Scientist: An arginine closes the target's chain, right at the binding site. The target is a chorismate mutase domain-containing protein from Candidatus Nanohaloarchaea: MDIEEARRDIDQANKNIVSDVRDRMDAVLEIADRKGREDAEIRDREREEEVKQQFEDLYESKKLPPERGREMAELLIETAVDVQEEVLDR

The starting design is an 88-residue minibinder: SRQEENRALFRVMRAVFRADLGWAFGEFKEAQRAVVPGGDEEEGRRRLEALIARVRREAEPEQAEEIVRHLREAYRFAIARGRALRAQ

Backbone model:
């Protein structure tokens, strides 16, 4: 595999990651819809810690640095918070 | 109710995301702001109808009508809230 092929593989992986982030966001918005979520309910610190731990474990299972998994989870959580805050900003 | 308005807003966001029309939520917020706190229902209506027309041009018909239903519902809440605030 030459460098150009590897770069194309990276580009495709990036697209797949963002697609999954969008799918994750759709699920978050479905839950928010079903609950009629209010501003104070956007953050659930206990659930957030569960997600961070999940990503830490998943990264470790793939021989990736576990702390970067927690950081990835943080980015996804804040993305979801940002979108929901935009929805409820009146 | 506030919870019902929130549901309508979340439904708009979900529907526009699924259609890859994320820009539409920002346009809806402009229509909403014209009504509450702006108090300009004529401007809000103009913005809403322009948004609806664009959604109908850019989305598949069934998807567009789903978005339009949620936009109109959310807009009705904005109208009701704006009128209630002015009556106080």
């Amino acid at each position: 595999m030459d460098i150009e092929e590897a770069r194309r593989d990276i580009d495709q992986a990036n697209k797949n990651i963002v697609s999954d982030v969008r799918d994750r966001m759709d699920a978050v918005l479905e839950i928010a819809d079903r609950k009629g979520r209010e501003d104070a309910e956007i953050r659930d610190r206990e659930r957030e810690e569960e997600v961070k731990q999940q990503f830490e474990d998943l990264y470790e299972s793939k021989k990736l640095p576990p702390e970067r998994g927690r950081e990835m989870a943080e980015l996804l959580i804040e993305t979801a918070v940002d979108v929901q805050e935009e929805v409820l900003d009146r | 109710s506030r919870q019902e308005e929130n549901r309508a807003l979340f439904r708009v966001m979900r529907a526009v995301f699924r259609a890859d029309l994320g820009w539409a939520f920002g346009e809806f917020k402009e229509a909403q702001r014209a009504v509450v706190p702006g108090g300009d229902e004529e401007e809000g209506r103009r913005r809403l109808e322009a948004l609806i027309a664009r959604v109908r041009r850019e989305a598949e018909p069934e998807q567009a009508e789903e978005i339009v239903r949620h936009l109109r519902e959310a807009y009705r809440f904005a109208i009701a809230r704006g009128r209630a605030l002015r009556a106080q």

Colleague: Structures and binding changes here are computed, not measured, and reflect how a model rates each variant's predicted interface.

Scientist: Calling the best design so far the parent, what does a round with p.Arg7Gln and p.Lys29Ile do?

Colleague: The pair is predicted to impair binding severely. Binder Arg7, in helix 1, hydrogen-bonds to the target backbone at Asp33 and Arg34, and binder Lys29, in helix 2, does so at Val87 and Asp89. Glutamine is shorter and isoleucine's side chain cannot hydrogen-bond, but the variant cannot be placed reliably, so neither can be singled out.

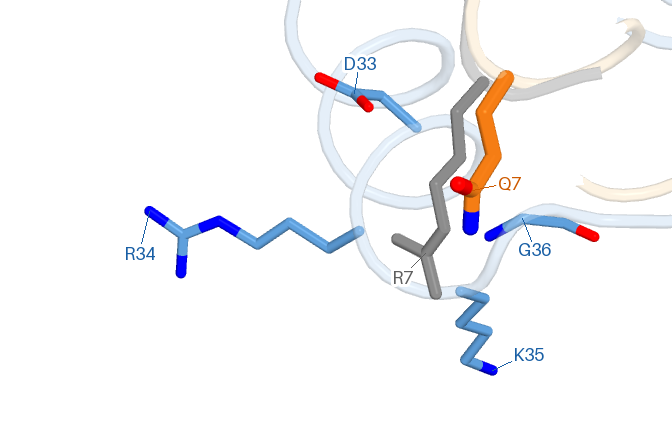
Binder p.Arg7Gln, laid onto the parent's pose near target Asp33 and Arg34, with the old side chain gray, the new orange and target residues blue. Throughout, dashed lines are the polar contacts of just the one model drawn; the text counts only contacts that most of the models share.

Scientist: What about p.Arg14Val, in helix 1?

Colleague: It is computed to be very unfavorable, leaving no dependable pose. Binder Arg14 forms salt bridges with target Asp26 and Glu30 and lies against Leu29. Valine presumably lacks both the charge and the reach.

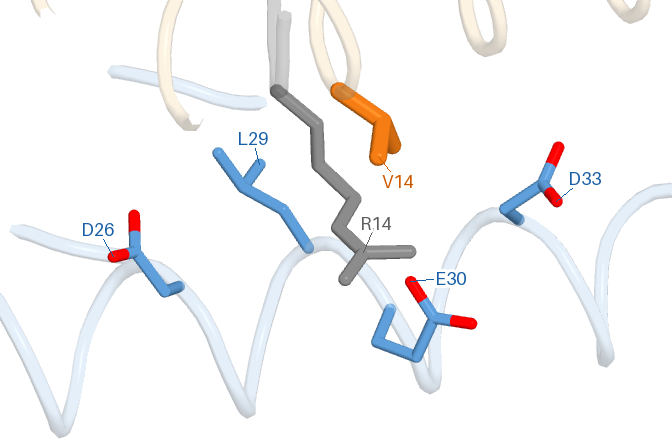
Binder p.Arg14Val beside target Asp26, Leu29 and Glu30.

Scientist: And p.Gln3Phe with p.Phe25Ile?

Colleague: Together they are predicted to be very harmful. In the parent, Gln3 of helix 1 rests on target Gly36, and Phe25 of helix 2 covers target Glu86 and Val87. The variant's placement is too uncertain to show which change matters.

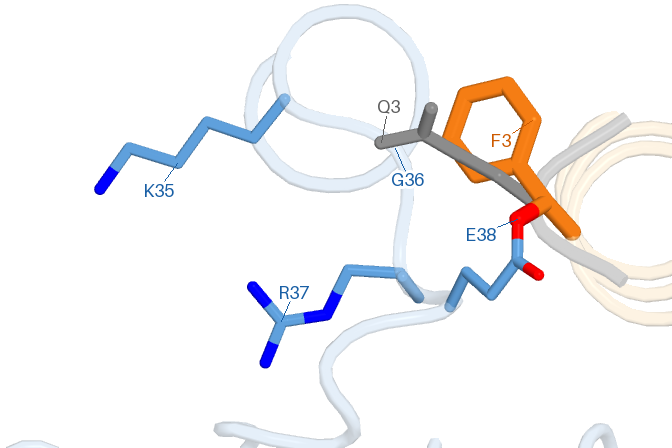
Binder p.Gln3Phe by the target's Gly36 loop.

Scientist: How do p.Gln3His and p.Arg11Gln fare?

Colleague: They are predicted to impair binding greatly, with no trustworthy complex. Binder Arg11, in helix 1, forms a salt bridge with target Asp33 that neutral glutamine cannot keep, though the histidine may also contribute.

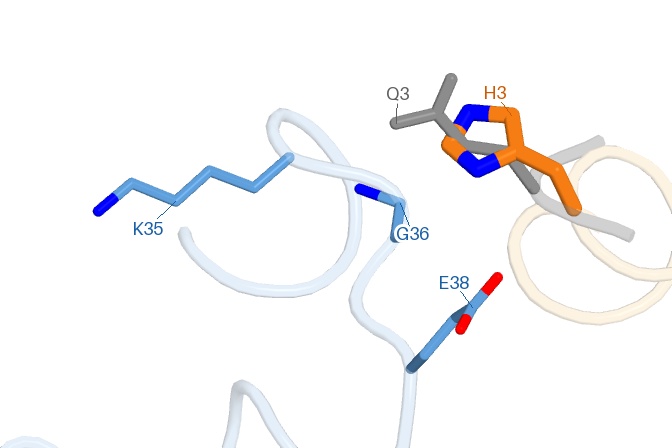
Binder p.Gln3His near target Lys35, Gly36 and Glu38.

Scientist: What of p.Arg7Glu with p.Lys29Arg?

Colleague: This round is computed to be strongly unfavorable, and the new contacts are unclear. Binder position 29 stays positive, but glutamate at 7 cannot donate arginine's hydrogen bonds and might repel target Asp33.

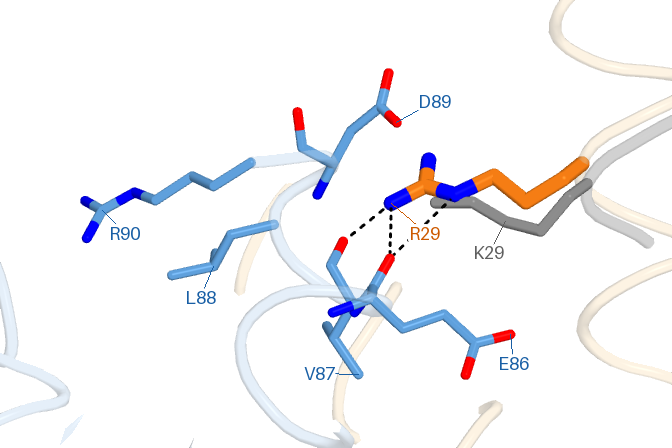
Binder p.Lys29Arg alongside target Glu86 through Arg90.

Scientist: And p.Arg2Glu with p.Leu9Val, both in helix 1?

Colleague: They are predicted to be harmful. Replacing binder Arg2 removes a like charge near target Arg90, yet the glutamate hardly reaches that residue. Binder Val9 settles against target Val87, which leucine only grazes, while binder Arg7 loses its bond to the target's Asp33 backbone. That loss may outweigh any gain.

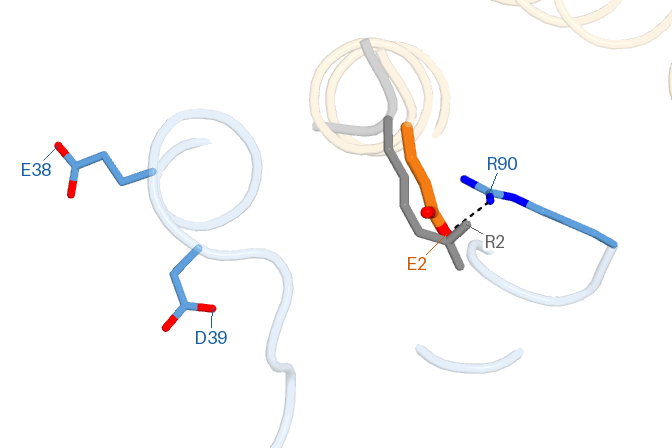
Binder p.Arg2Glu with target Glu38, Asp39 and Arg90.

Scientist: What does p.Gln3His do alone?

Colleague: It is computed to be unfavorable. Histidine still rests on target Gly36. Binder Arg7 gains a salt bridge to target Asp33, and binder Phe17 loses its backbone hydrogen bond to target Arg22, so the contacts give no clear cause. The earlier, larger drop with p.Arg11Gln added suggests that Arg11 matters too.

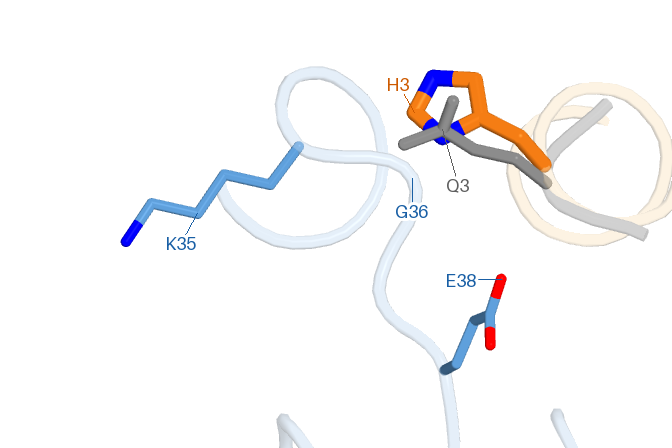
Binder p.Gln3His beside target Gly36 and its neighbors.

Scientist: How about p.Arg14Lys with p.Lys29Asp?

Colleague: These are predicted to be very harmful, and no reliable pose emerges. Lysine keeps the charge at binder position 14 but may span target Asp26 and Glu30 less well. Aspartate would sit near the target's acidic Glu86 and Asp89. Either could be responsible.

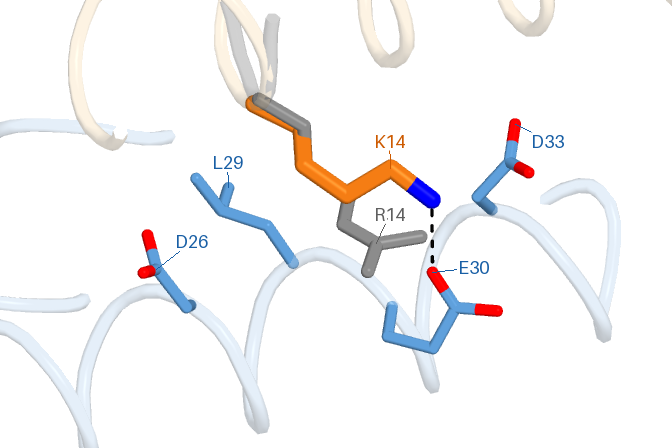
Binder p.Arg14Lys near target Asp26 and Glu30.

Scientist: And p.Asn6Asp, in helix 1?

Colleague: That substitution is predicted to impair binding sharply. Binder Asn6 hydrogen-bonds to target Arg90 and the Arg37 backbone. Aspartate keeps the packing against target Leu88 and forms a salt bridge with Arg90, but drops the backbone bond, and binder Lys29 loses its own to target Val87. Despite new contacts elsewhere, the site seems to prefer an amide, which can donate a hydrogen bond.

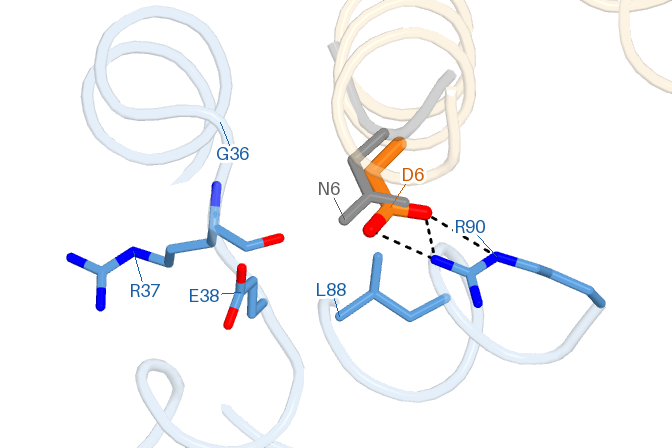
Binder p.Asn6Asp among target Arg37, Leu88 and Arg90.

Scientist: What happens with p.Arg11His and p.Arg14Leu?

Colleague: The combination is computed to be highly unfavorable, without a credible bound arrangement. It removes the arginines that pair with target Asp33, Asp26 and Glu30, probably leaving that acidic stripe poorly matched. The starting design is still the parent.

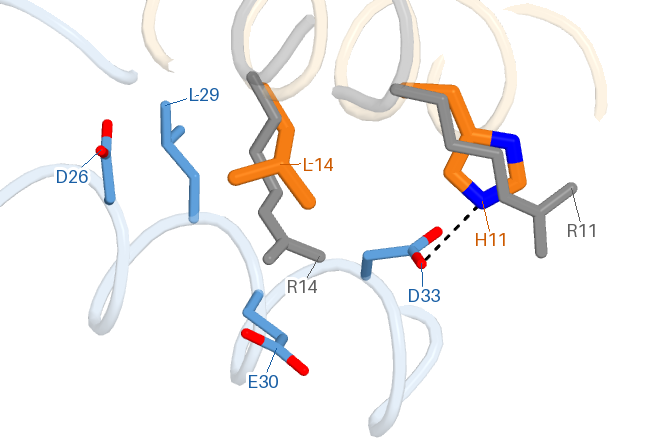
Binder p.Arg11His and p.Arg14Leu with target Asp26, Glu30 and Asp33.

Scientist: And p.Phe10Tyr with p.Phe25Leu?

Colleague: They are predicted to improve binding, and both enter the parent. Binder Phe10 nestles among target Leu29, Ala32, Asp33, Arg37, Gln84, Val87 and Leu88. Tyrosine keeps that packing and adds a hydrogen bond to the Arg37 backbone. The smaller binder Leu25 retains target Glu86 but releases Val87. This round alone cannot divide the credit.

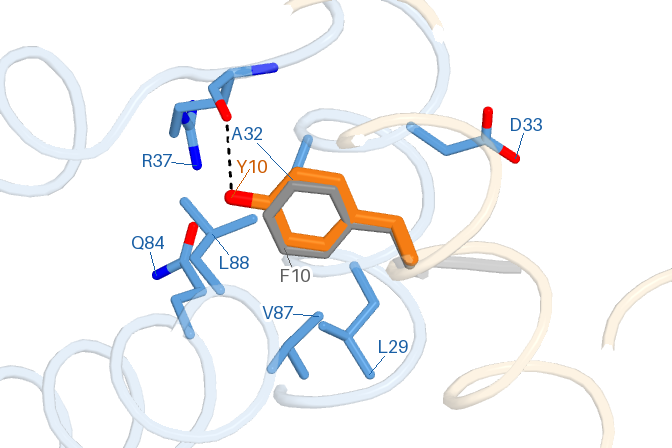
Binder p.Phe10Tyr among target Leu29, Arg37, Val87 and Leu88.

Scientist: What about p.Tyr10Phe with p.Gln32Tyr?

Colleague: The pair is predicted to be harmless but no gain, so the parent stays. The bond to the target's Arg37 backbone goes with the hydroxyl. In helix 2, binder Tyr32 lies against target Arg90 as glutamine does, and binder Lys29 gains a salt bridge to target Glu86.

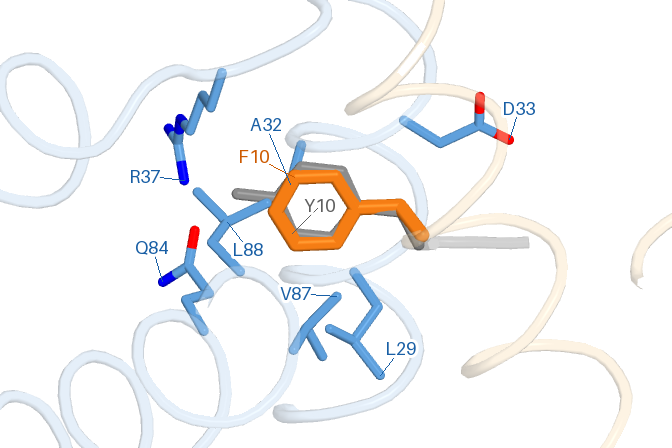
Binder p.Tyr10Phe with target Ala32, Arg37 and Gln84.

Scientist: And p.Tyr10Phe by itself?

Colleague: Alone it is computed to be very unfavorable, so Tyr10 stays. The ring keeps its neighbors, which points to the lost bond to the target's Arg37 backbone. By comparison, binder Tyr32 appears to compensate in the previous round.

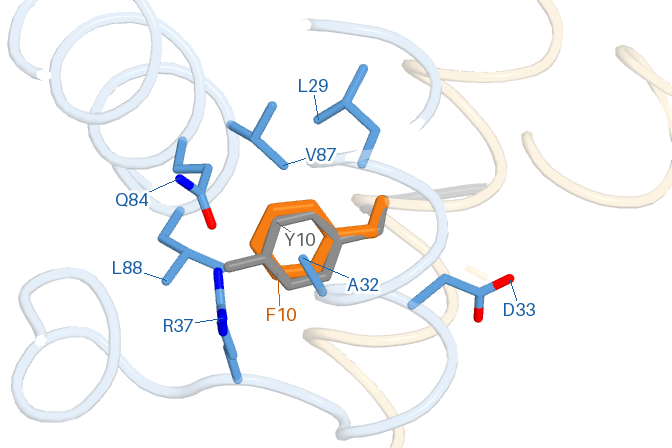
Binder p.Tyr10Phe near target Leu29, Arg37 and Leu88.

Scientist: What does p.Phe17Met do, late in helix 1?

Colleague: It is computed to be roughly neutral and is not kept. Methionine preserves the backbone hydrogen bond to target Arg22 and the packing against Arg22 and Met25, but loses Leu29. The ring seems dispensable here.

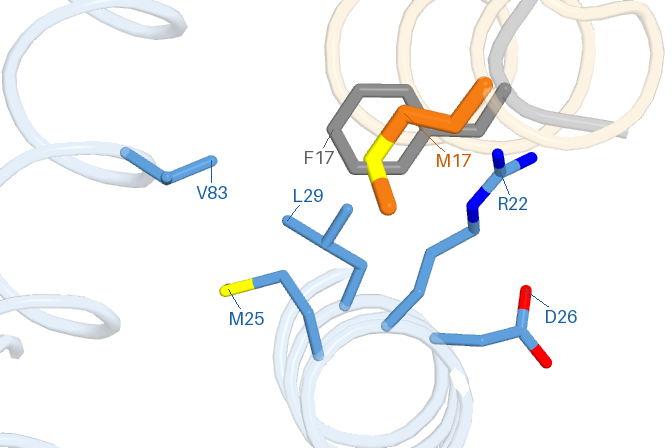
Binder p.Phe17Met beside target Arg22, Met25 and Leu29.

Scientist: How about p.Leu25Phe with p.Gln32Tyr?

Colleague: This pair is predicted to be helpful and is carried forward. Binder position 25 shifts from target Glu86 to Val87, and binder Tyr32 lies against target Arg90, where an aromatic face could suit the flat, positive side chain. Binder Met13 also regains target Val83, and binder Arg14 trades its salt bridge with target Asp33 for Asp26. Neither substitution is isolated here.

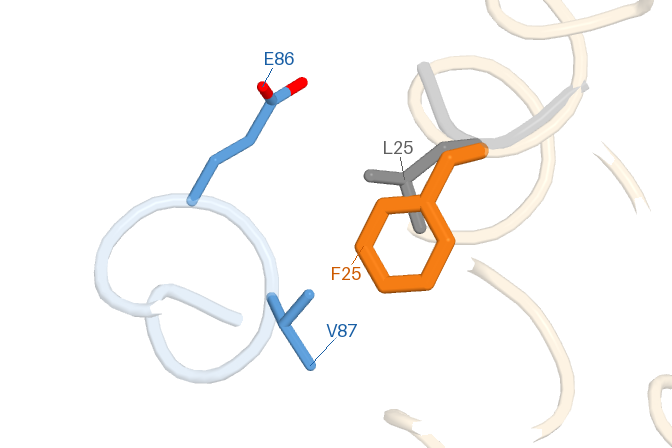
Binder p.Leu25Phe next to target Glu86 and Val87.

Scientist: And p.Arg33Asp, in helix 2?

Colleague: It is predicted to impair binding badly, leaving the pose unresolved. Binder Arg33 holds target Asp89 through a salt bridge and a bond to its backbone, and leans on Arg90. Aspartate would likely turn the attraction to Asp89 into repulsion.

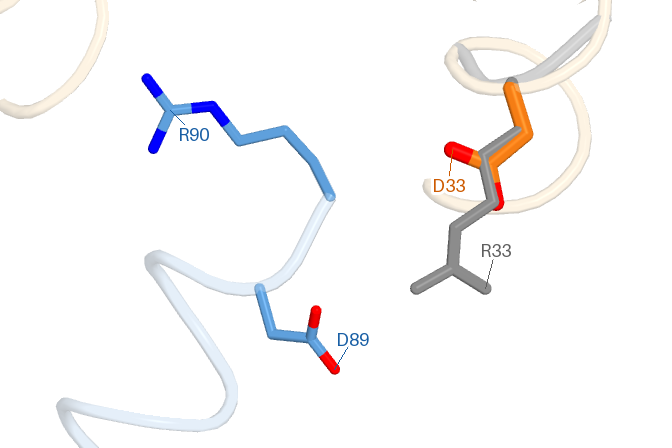
Binder p.Arg33Asp, laid onto the parent's pose near target Asp89 and Arg90.

Scientist: What of p.Arg2Met with p.Arg7His?

Colleague: They are computed to be unfavorable, so the parent stands. Binder Met2 removes the like charge but only brushes target Arg90. Binder His7 hydrogen-bonds to target Asp33 but lacks arginine's bond to the Arg34 backbone. The binder also loses Asn6's bond to target Arg90 and Arg33's salt bridge to target Asp89, so the cost may be spread out.

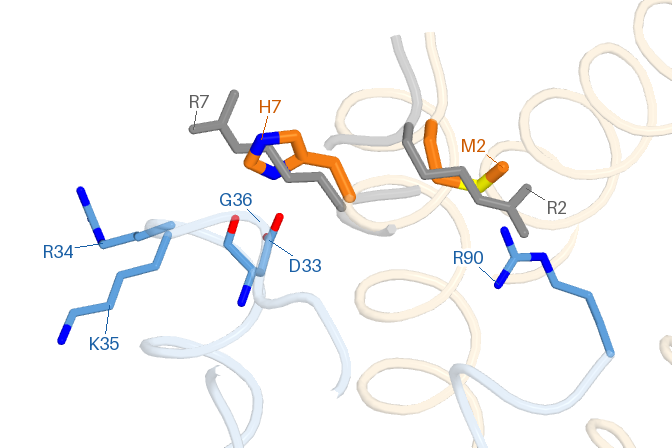
Binder p.Arg7His and p.Arg2Met with target Asp33, Arg34 and Arg90.

Scientist: And p.Phe17Met on the current parent?

Colleague: Here it is predicted to improve binding, and it is kept. Methionine retains the backbone hydrogen bond to target Arg22 and contact with Met25, while giving up packing against Arg22, Leu29 and Val83. Those contacts do not explain the gain. The same substitution is neutral in the earlier parent, so its value seems to depend on context.

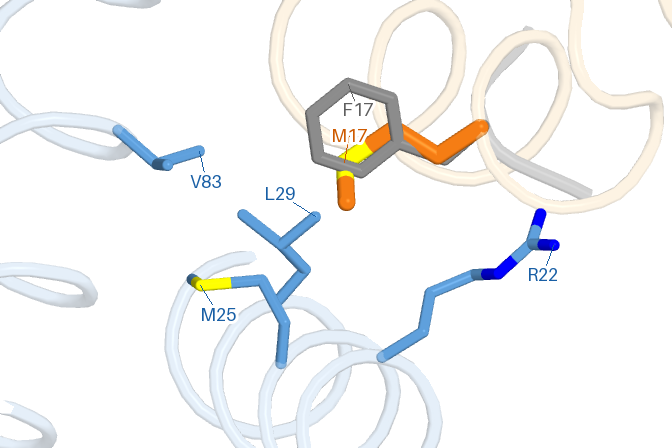
Binder p.Phe17Met with target Arg22, Met25, Leu29 and Val83.

Scientist: Which design is best overall?

Colleague: The one carrying p.Phe10Tyr, p.Phe17Met and p.Gln32Tyr, which is predicted to bind far better than the start: SRQEENRALYRVMRAVMRADLGWAFGEFKEAYRAVVPGGDEEEGRRRLEALIARVRREAEPEQAEEIVRHLREAYRFAIARGRALRAQ

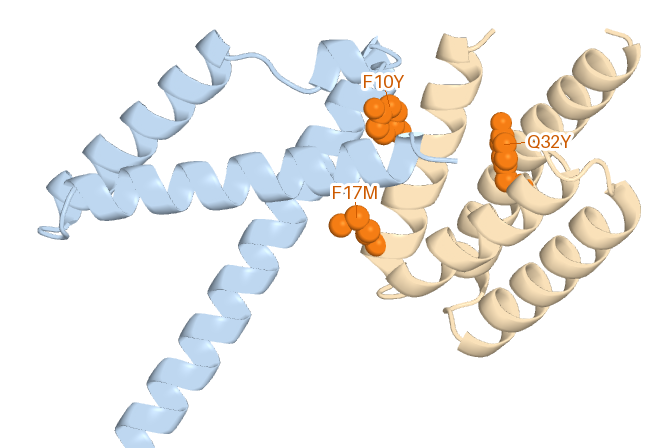
The final complex, with the target pale blue, the binder pale orange, and binder Tyr10, Met17 and Tyr32 as orange spheres.

Scientist: So what does this target want from a binder?

Colleague: The predictions favor tyrosine at binder position 10, filling a largely nonpolar pocket while bonding to the target's Arg37 backbone. Around it, they favor amides at binder positions 3 and 6, and arginines at 11 and 14 facing target Asp26, Glu30 and Asp33. Methionine at 17 equals or betters phenylalanine, depending on the parent.

At the target's chain end, they favor binder Arg33 against Asp89, with binder Tyr32 and Phe25 against Arg90 and Val87. Binder Arg7 and Lys29 look worth keeping as donors to the target backbone, though neither is changed alone. The predictions argue against stripping positive charge from the face that meets the acidic stripe, placing aspartate at 6 or 33, or assuming that a new salt bridge repays a lost backbone hydrogen bond.